Target, an HTH marR-type domain-containing protein from Mycobacterium (possibly one domain of it): MGFLLAQLGHHAASLFAEQMATIELSLTQAGILRAIAAMPGSSQHALGAYLGVLPGRLVAHVDELEERGYVERRRNPGDRRLHALYLTDAGKKLMRKLSGLTRQHETQFTAGLAPEECGALRDLLVTVARHRGLRPHAHNGYGAPHVAIAAG

Starting nanobody: QVQLVESGGGLVQAGGSLRLSCAVSGRISLVDIVGWFRQAPGKEREFVAGIYWETGSTYVADSAKGRFTISRDNAKNSVYLQMDSLKPEDTALYYCAAGNAFYAPLGDEEGDYYYWGQGTQVTVSS

Backbone model:
């Protein structure tokens, strides 16, 4: 099982990176956007800890995403050193396109399975991922040389 | 795998309030997001509000902002929709739905949700 998971993970990541290139995103940037969508108002520090991304690299990615108009920083009145991160309307549109690409990728990747089998596989994979301490939105192990996976 | 049971619907006059409840059971570890959708007769089902189970972060559709509040009680595995200042246009069958966040959905699309309840009717009279 472990060898197949490694092969499937590498293959899925390679195909997904090609799709991300069509919208000019790295896998790390996609993970940052997904985490902001799930936890709007989080600080950069909290997101970095959650994603396992080094502070300097996270700042650079957030700066780029803000410059491209997908993320906005709002100042936290309770802590002047921290900004709360949010998706813009353009960022939400990009996330819907990303979700559509993700669904297409899954449909083609699992084409040999019946719909019921796909649902069962998803539920089993979520169960194993949670047991291993993997976090939702921590999609930082694909193609990112300095991004840590949140697994123990 | 995951079961969702809505309750708290009913008939209410315009300007009134209702609180919908969604009891989540089964394999709770599969649930990262819970949302409310509604479908009026002859219309497509639309998103109302959603909540991330772990963080408590919420997302409310524009049509419901300022009037509806979503909340959770993790000890009871329940999600609530408090509906205030109800209007006749809020009349619909209200569905609770659940999904997971490993694909980082916005939580406002039907495709983000894998498990659905049967719905509870809300009727707002003028």
């Amino acid at each position: 099982m472990g060898f197949l998971l490694a092969q499937l993970g590498h293959h899925a990541a390679s195909l997904f990176a090609e799709q991300m290139a069509t919208i000019e995103l790295s896998l790390t940037q996609a993970g940052i956007l997904r985490a902001i969508a799930a936890m709007p108002g989080s600080s950069q520090h909290a997101l970095g800890a959650y994603l396992g991304v080094l502070p300097g690299r996270l700042v650079a990615h957030v700066d780029e995403l803000e410059e491209r108009g997908y993320v906005e920083r709002r100042r936290n009145p309770g802590d002047r050193r921290l900004h709360a991160l949010y998706l813009t309307d353009a960022g939400k549109k990009l996330m819907r396109k990303l979700s559509g690409l993700t669904r297409q990728h899954e449909t083609q990747f699992t084409a040999g399975l019946a719909p019921e089998e796909c649902g069962a596989l998803r539920d089993l994979l979520v169960t194993v991922a949670r047991h291993r301490g993997l976090r939702p939105h921590a999609h930082n192990g694909y193609g990112a040389p300095h991004v840590a996976i949140a697994a123990g | 795998q995951v079961q969702l049971v809505e309750s708290g619907g009913g008939l209410v006059q315009a300007g009134g309030s209702l609180r919908l409840s969604c009891a989540v059971s089964g394999r709770i570890s599969l649930v990262d997001i819970v949302g409310w959708f509604r479908q009026a007769p002859g219309k497509e089902r639309e998103f109302v509000a959603g909540i991330y189970w772990e963080t408590g972060s919420t997302y409310v559709a524009d049509s419901a902002k300022g009037r509806f509040t979503i909340s959770r009680d993790n000890a009871k595995n329940s999600v609530y929709l408090q509906m205030d200042s109800l209007k006749p246009e809020d009349t619909a069958l209200y569905y609770c739905a659940a999904g997971n966040a490993f694909y980082a959905p916005l939580g406002d699309e039907e495709g983000d949700y894998y498990y659905w309840g049967q719905g509870t009717q809300v009727t707002v009279s003028s």

The site combines several target helices with a loop running from Leu134 to His139. Arginines ring it at positions 34, 96, 103, 122 and 130, alongside nonpolar residues such as Ala38, Met95, Val126 and Pro136. The nanobody's CDR1 lies against the helix bearing Asp123 and Val126, CDR2 sits near Ala38, and CDR3 spans most of the site. Numbering is sequential along each chain, without an antibody scheme. All structures and outcomes here are computed predictions, and none is measured.

## Trial 1: L106K

With L106K in CDR3, the modelled interface deteriorates sharply. The binder's Leu106 rests against the target's Lys92, Met95 and Arg96, whereas the lysine variant has no reliable pose. The likely cause is that a positive charge replaces nonpolar packing between two basic residues.

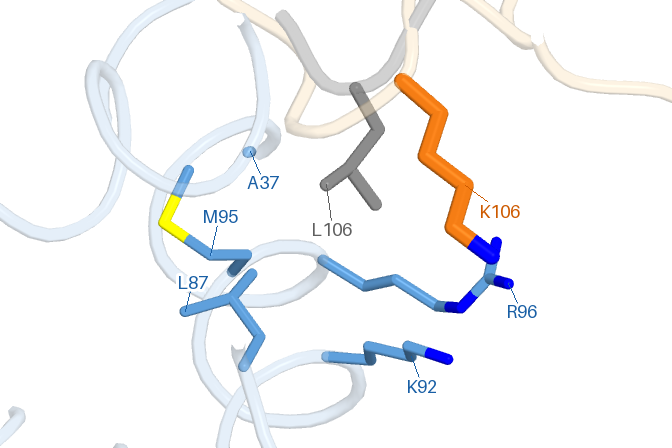
L106K near the target's Lys92, Met95 and Arg96, with the old side chain gray, the new one orange and target residues blue. Throughout, dashed lines are the polar contacts of just the one model drawn; the description keeps to bonds found in a majority of the models.

## Trial 2: F102V

F102V in CDR3 is predicted to impair binding. The binder's Phe102 lies against the target's Val126, Arg135 and Pro136 and makes a backbone hydrogen bond to Arg34. Valine keeps only the Pro136 contact, probably because it is too short to span this surface. The binder's Glu109 also stops packing against the target's Arg96.

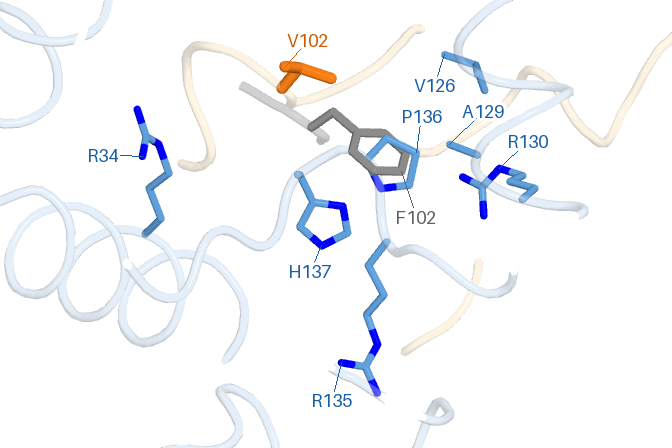
F102V with the target's Arg34, Val126, Arg135 and Pro136.

## Trial 3: D32E and A101M

Combining D32E in CDR1 with A101M in CDR3 gives a design that ranks worse. Beforehand, the binder's Asp32 forms a salt bridge with the target's Arg130, while Ala101 touches Pro136 and hydrogen-bonds through its backbone to His137. The variant cannot be placed with confidence. Both side chains grow, so crowding is plausible, but neither can be singled out.

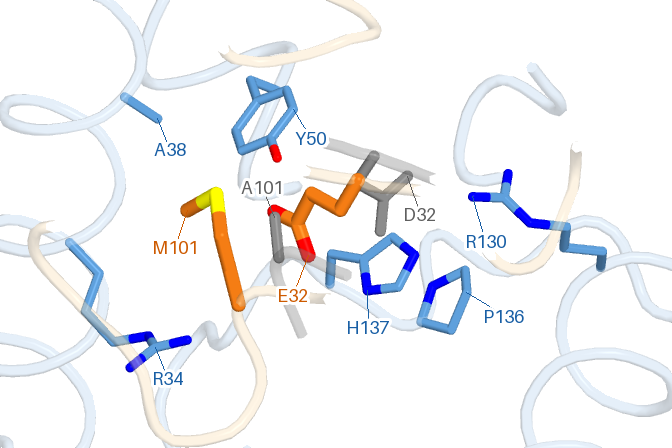
D32E and A101M with the target's Arg130, Pro136 and His137.

## Trial 4: E109R

E109R in CDR3 is expected to make a much weaker binder. The binder's Glu109 lies against the target's Arg96 and pairs with Arg103, and no dependable pose remains after the substitution. Reversing the charge presumably turns attraction into repulsion.

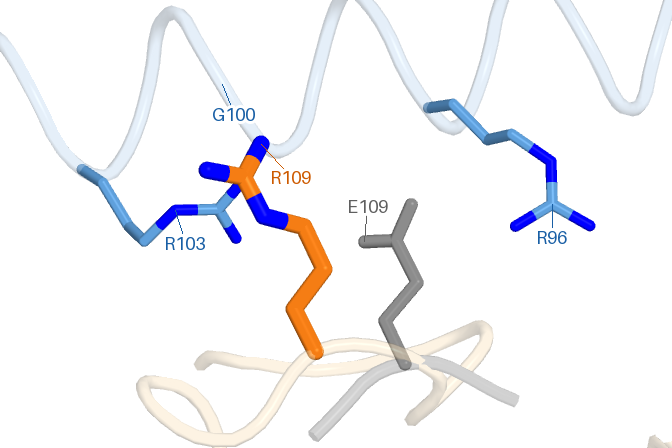
E109R beside the target's Arg96 and Arg103.

## Trial 5: L30S

L30S in CDR1 ranks far worse. The binder's Leu30 covers the target's Asp123 and Val126, and with serine the pose becomes uncertain. A small polar side chain probably cannot replace leucine's hydrophobic contact with this helix.

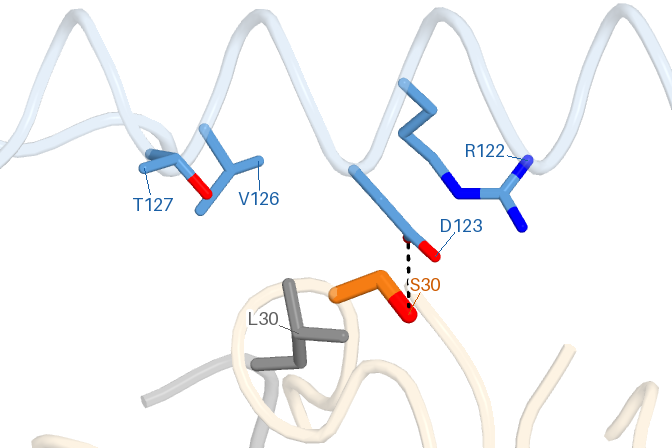
L30S next to the target's Asp123 and Val126.

## Trial 6: F102M and L106D

When F102M and L106D are made together, the modelled interface deteriorates. The binder's Met102 keeps the backbone bond to the target's Arg34 but loses the packing around Val126 and Pro136. Asp106 only grazes Arg96, where leucine covered a wider patch.

The pose shifts, adding backbone bonds to the target's Arg34 and Ser99 but breaking the binder's Asp32 salt bridge to Arg130. The substitutions cannot be separated, though the poor showing of both charges at binder position 106 suggests a preference for a nonpolar side chain.

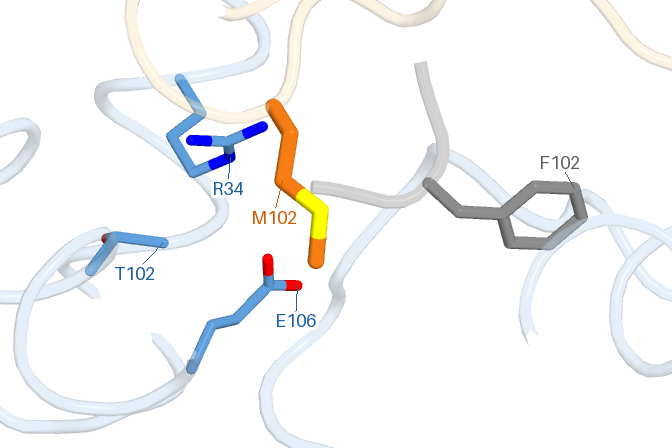
F102M with the target's Arg34, Thr102 and Glu106, the old binder laid onto the new pose.

## Trial 7: P105G

P105G in CDR3 is predicted to improve binding. Proline and glycine alike only brush the target's Ser99. The gains appear nearby, where the binder's Asn100 now packs against the target's Val126, and Phe102 reaches Arg130 and Leu134. Removing proline's rigid ring may let the loop settle more closely. This variant becomes the working design.

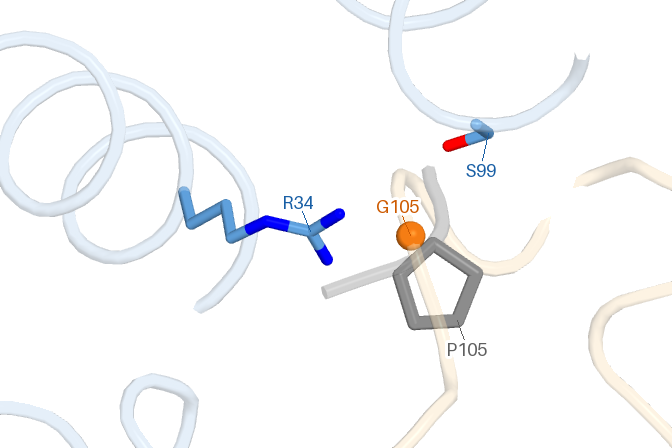
P105G near the target's Arg34 and Ser99.

## Trial 8: F102W and Y103G

The pair F102W and Y103G ranks better than the working design. The binder's Trp102 covers the target's Val126, Ala129, Leu134, Arg135 and Pro136, as phenylalanine did, but drops Arg130. Tyr103, which in the working design lies against the target's Arg122, becomes a glycine with only a faint contact to Arg34. The binder also loses Tyr59's hydrogen bond to the Ala37 backbone and Glu109's packing on Arg96.

These contacts do not explain the gain, and neither substitution can take the credit alone. Both are carried forward.

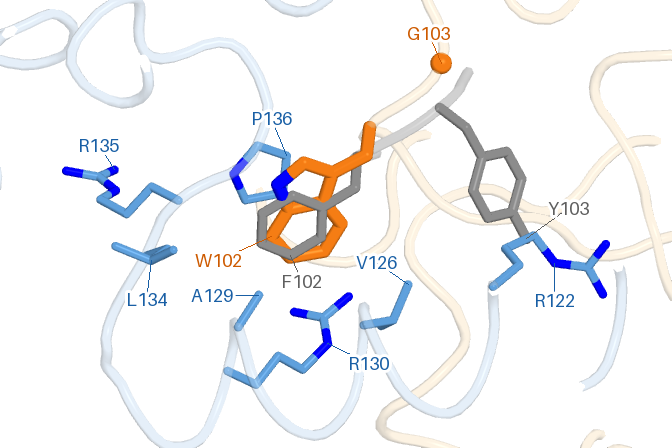
F102W and Y103G with the target's Arg122, Val126, Ala129, Leu134, Arg135 and Pro136.

## Trial 9: G111S

G111S in CDR3 leaves predicted binding about the same. Glycine hardly meets the target's Arg103, whereas serine packs against it and forms a hydrogen bond. The binder's Ala104 also gains contact with the target's Ser99. Since two binder acids already engage Arg103, another polar partner may add little. Glycine stays.

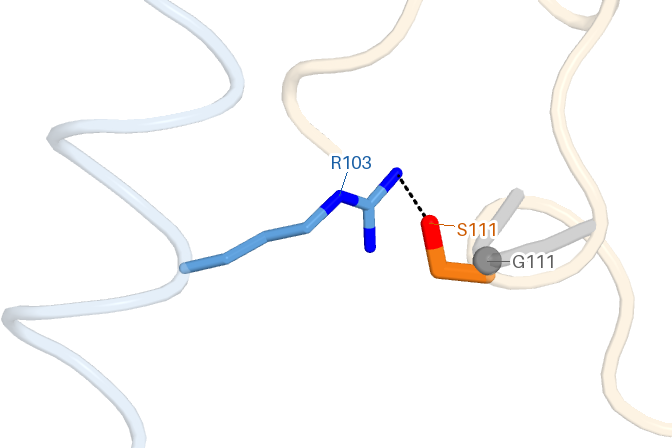
G111S beside the target's Arg103.

## Trial 10: E109W

E109W is expected to give a weaker binder. Tryptophan lies against the target's Arg103, but the Glu109 salt bridge disappears, as does the one from the binder's Asp112. Together with E109R, this suggests that negative charge matters here and that bulk cannot replace it.

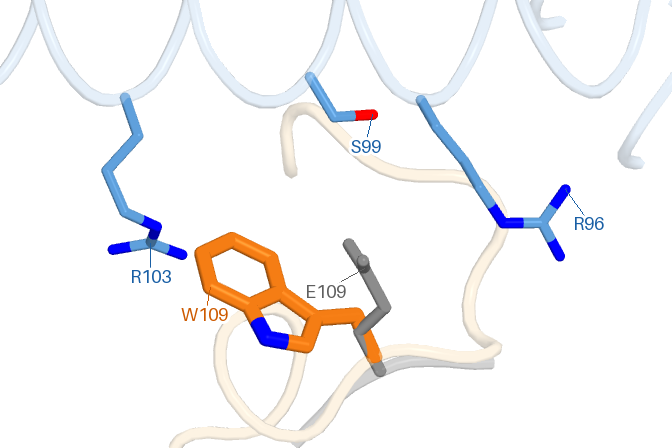
E109W with the target's Arg96, Ser99 and Arg103.

## Trial 11: Y52D

Y52D in CDR2 is predicted to impair binding. The binder's Tyr52 rests on the target's Ala38, while aspartate finds no lasting partner. The binder's Leu106 also loses the target's Lys92, although Glu109 gains a salt bridge to Arg96. A short, charged side chain is probably a poor match for the nonpolar alanine.

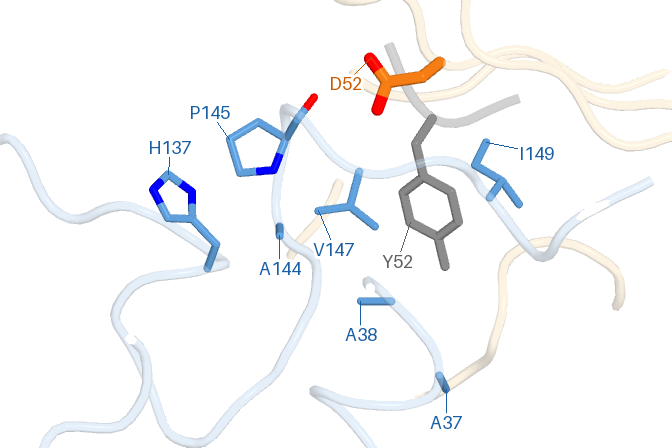
Y52D near the target's Ala37, Ala38 and His137.

## Trial 12: Y52I

Y52I ranks about level with the working design. Isoleucine makes only slight contact with the target's Ala38, and the binder loses contacts from Thr55 to Met39, Ser57 to the Ala38 backbone, and Trp102 to Arg135. These losses cost little, so aspartate's penalty may owe more to its charge than to the missing ring. Tyrosine is retained.

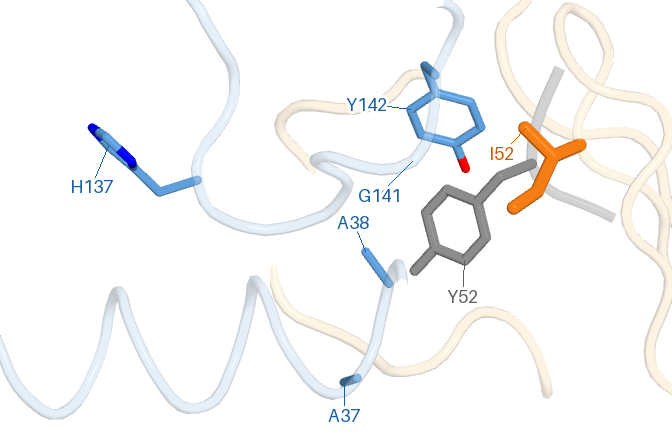
Y52I near the target's Ala37, Ala38 and His137.

## Trial 13: S29Q

With S29Q in CDR1, the modelled interface holds steady. Both residues hydrogen-bond to the target's Arg130 through their own backbone, which probably explains why the side chain makes little difference. Serine remains.

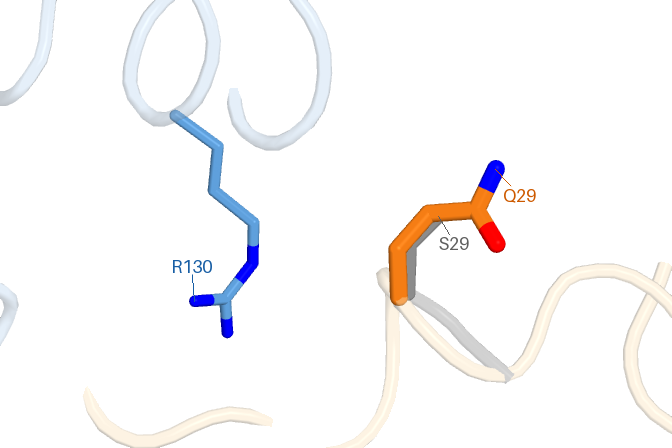
S29Q beside the target's Arg130.

## Trial 14: S29Q and G105E

S29Q together with G105E leaves the ranking essentially unchanged. The binder's Gln29 again keeps the backbone bond to the target's Arg130. Where glycine skimmed the target's Ser99, Glu105 packs against Ser99 and Arg34 and forms a salt bridge with the latter. The binder's Ala101 and Ala104 gain backbone bonds to Arg34, and Glu109 pairs with Arg96.

As S29Q alone is neutral, G105E appears roughly neutral too. The cost of drawing charged groups out of water may offset the new bonds. Neither substitution is kept.

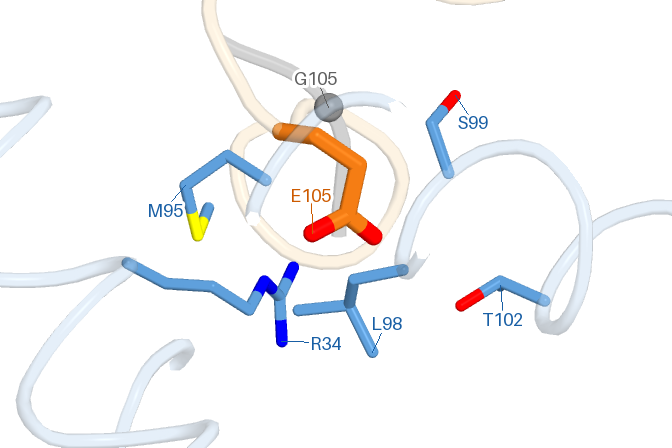
G105E with the target's Arg34, Met95, Leu98, Ser99 and Thr102.

## Trial 15: A104W

With A104W in CDR3, the modelled interface improves. Alanine touches the target's Leu98 and Thr102. Tryptophan keeps both and extends to the target's Phe16, Ala30, Gly31, Arg34, Ser99 and His139. The indole appears to fill a largely nonpolar pocket between helices, outweighing the loss of the binder's Thr55 and Ser57 contacts with Met39 and Ala38. A104W joins the working design.

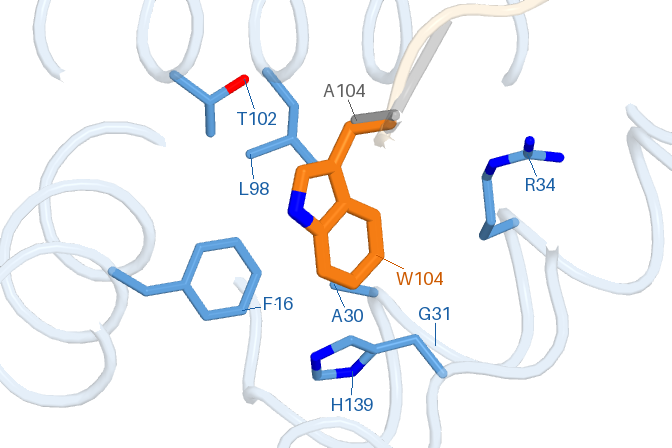
A104W among the target's Phe16, Ala30, Gly31, Arg34, Leu98, Thr102 and His139.

## Trial 16: L30I and W102R

L30I with W102R is predicted to bind about as well as the working design. The binder's Ile30 preserves leucine's packing on the target's Asp123 and Val126. Arg102 keeps the target's Val126 and Pro136, gives up packing on Ala129, Leu134 and Arg135, and hydrogen-bonds to the Leu134 backbone. It also brings a positive charge close to Arg130.

Elsewhere, the binder's Val31 gains a backbone bond to the target's Arg130, and Asn100 touches Val126. Gains and losses may cancel, though the individual effects are unknown. Neither substitution is carried forward.

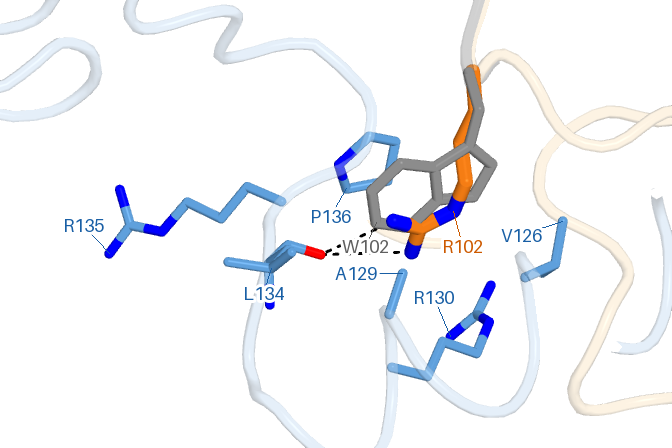
W102R with the target's Val126, Ala129, Arg130, Leu134, Arg135 and Pro136.

## The final design

The best design overall comes from trial 15 and carries F102W, Y103G, A104W and P105G: QVQLVESGGGLVQAGGSLRLSCAVSGRISLVDIVGWFRQAPGKEREFVAGIYWETGSTYVADSAKGRFTISRDNAKNSVYLQMDSLKPEDTALYYCAAGNAWGWGLGDEEGDYYYWGQGTQVTVSS

It ranks far better than the start, with moderate confidence in its predicted interface. The four substitutions are consecutive in CDR3. The target's Arg34 now hydrogen-bonds with the binder's Tyr52 and with the backbones of Ala101 and Gly103.

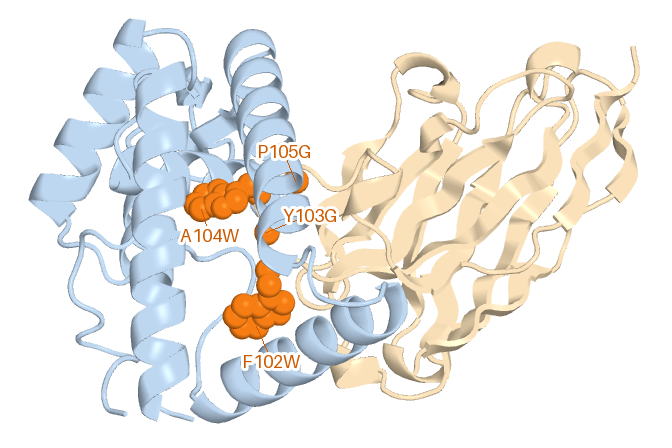
The final complex, with the target pale blue, the binder pale orange and side chains that differ from the start as orange spheres.

## What this target wants

The predictions favor large side chains at two CDR3 positions. Tryptophan at binder position 104 fills the pocket by the target's Phe16 and Leu98. Position 102 needs enough reach to cover the target's Val126 and Pro136: phenylalanine and tryptophan both do so, and arginine is tolerated alongside L30I. Glycine ranks above proline at binder position 105 and accompanies the gain with Trp102 at position 103.

Around this core, the predictions favor leucine or possibly isoleucine at binder position 30, leucine at 106, and tyrosine or isoleucine at 52. Binder Glu109 should stay acidic, facing the target's Arg103. The binder's Asp32, Asp108 and Asp112 also pair with target arginines, although none is tested alone.

They disfavor shrinking binder position 30 to serine or 102 to valine, placing charge at 106 or aspartate at 52, and removing the acid at 109. Extra polar contacts from binder positions 105 and 111 bring no clear predicted benefit.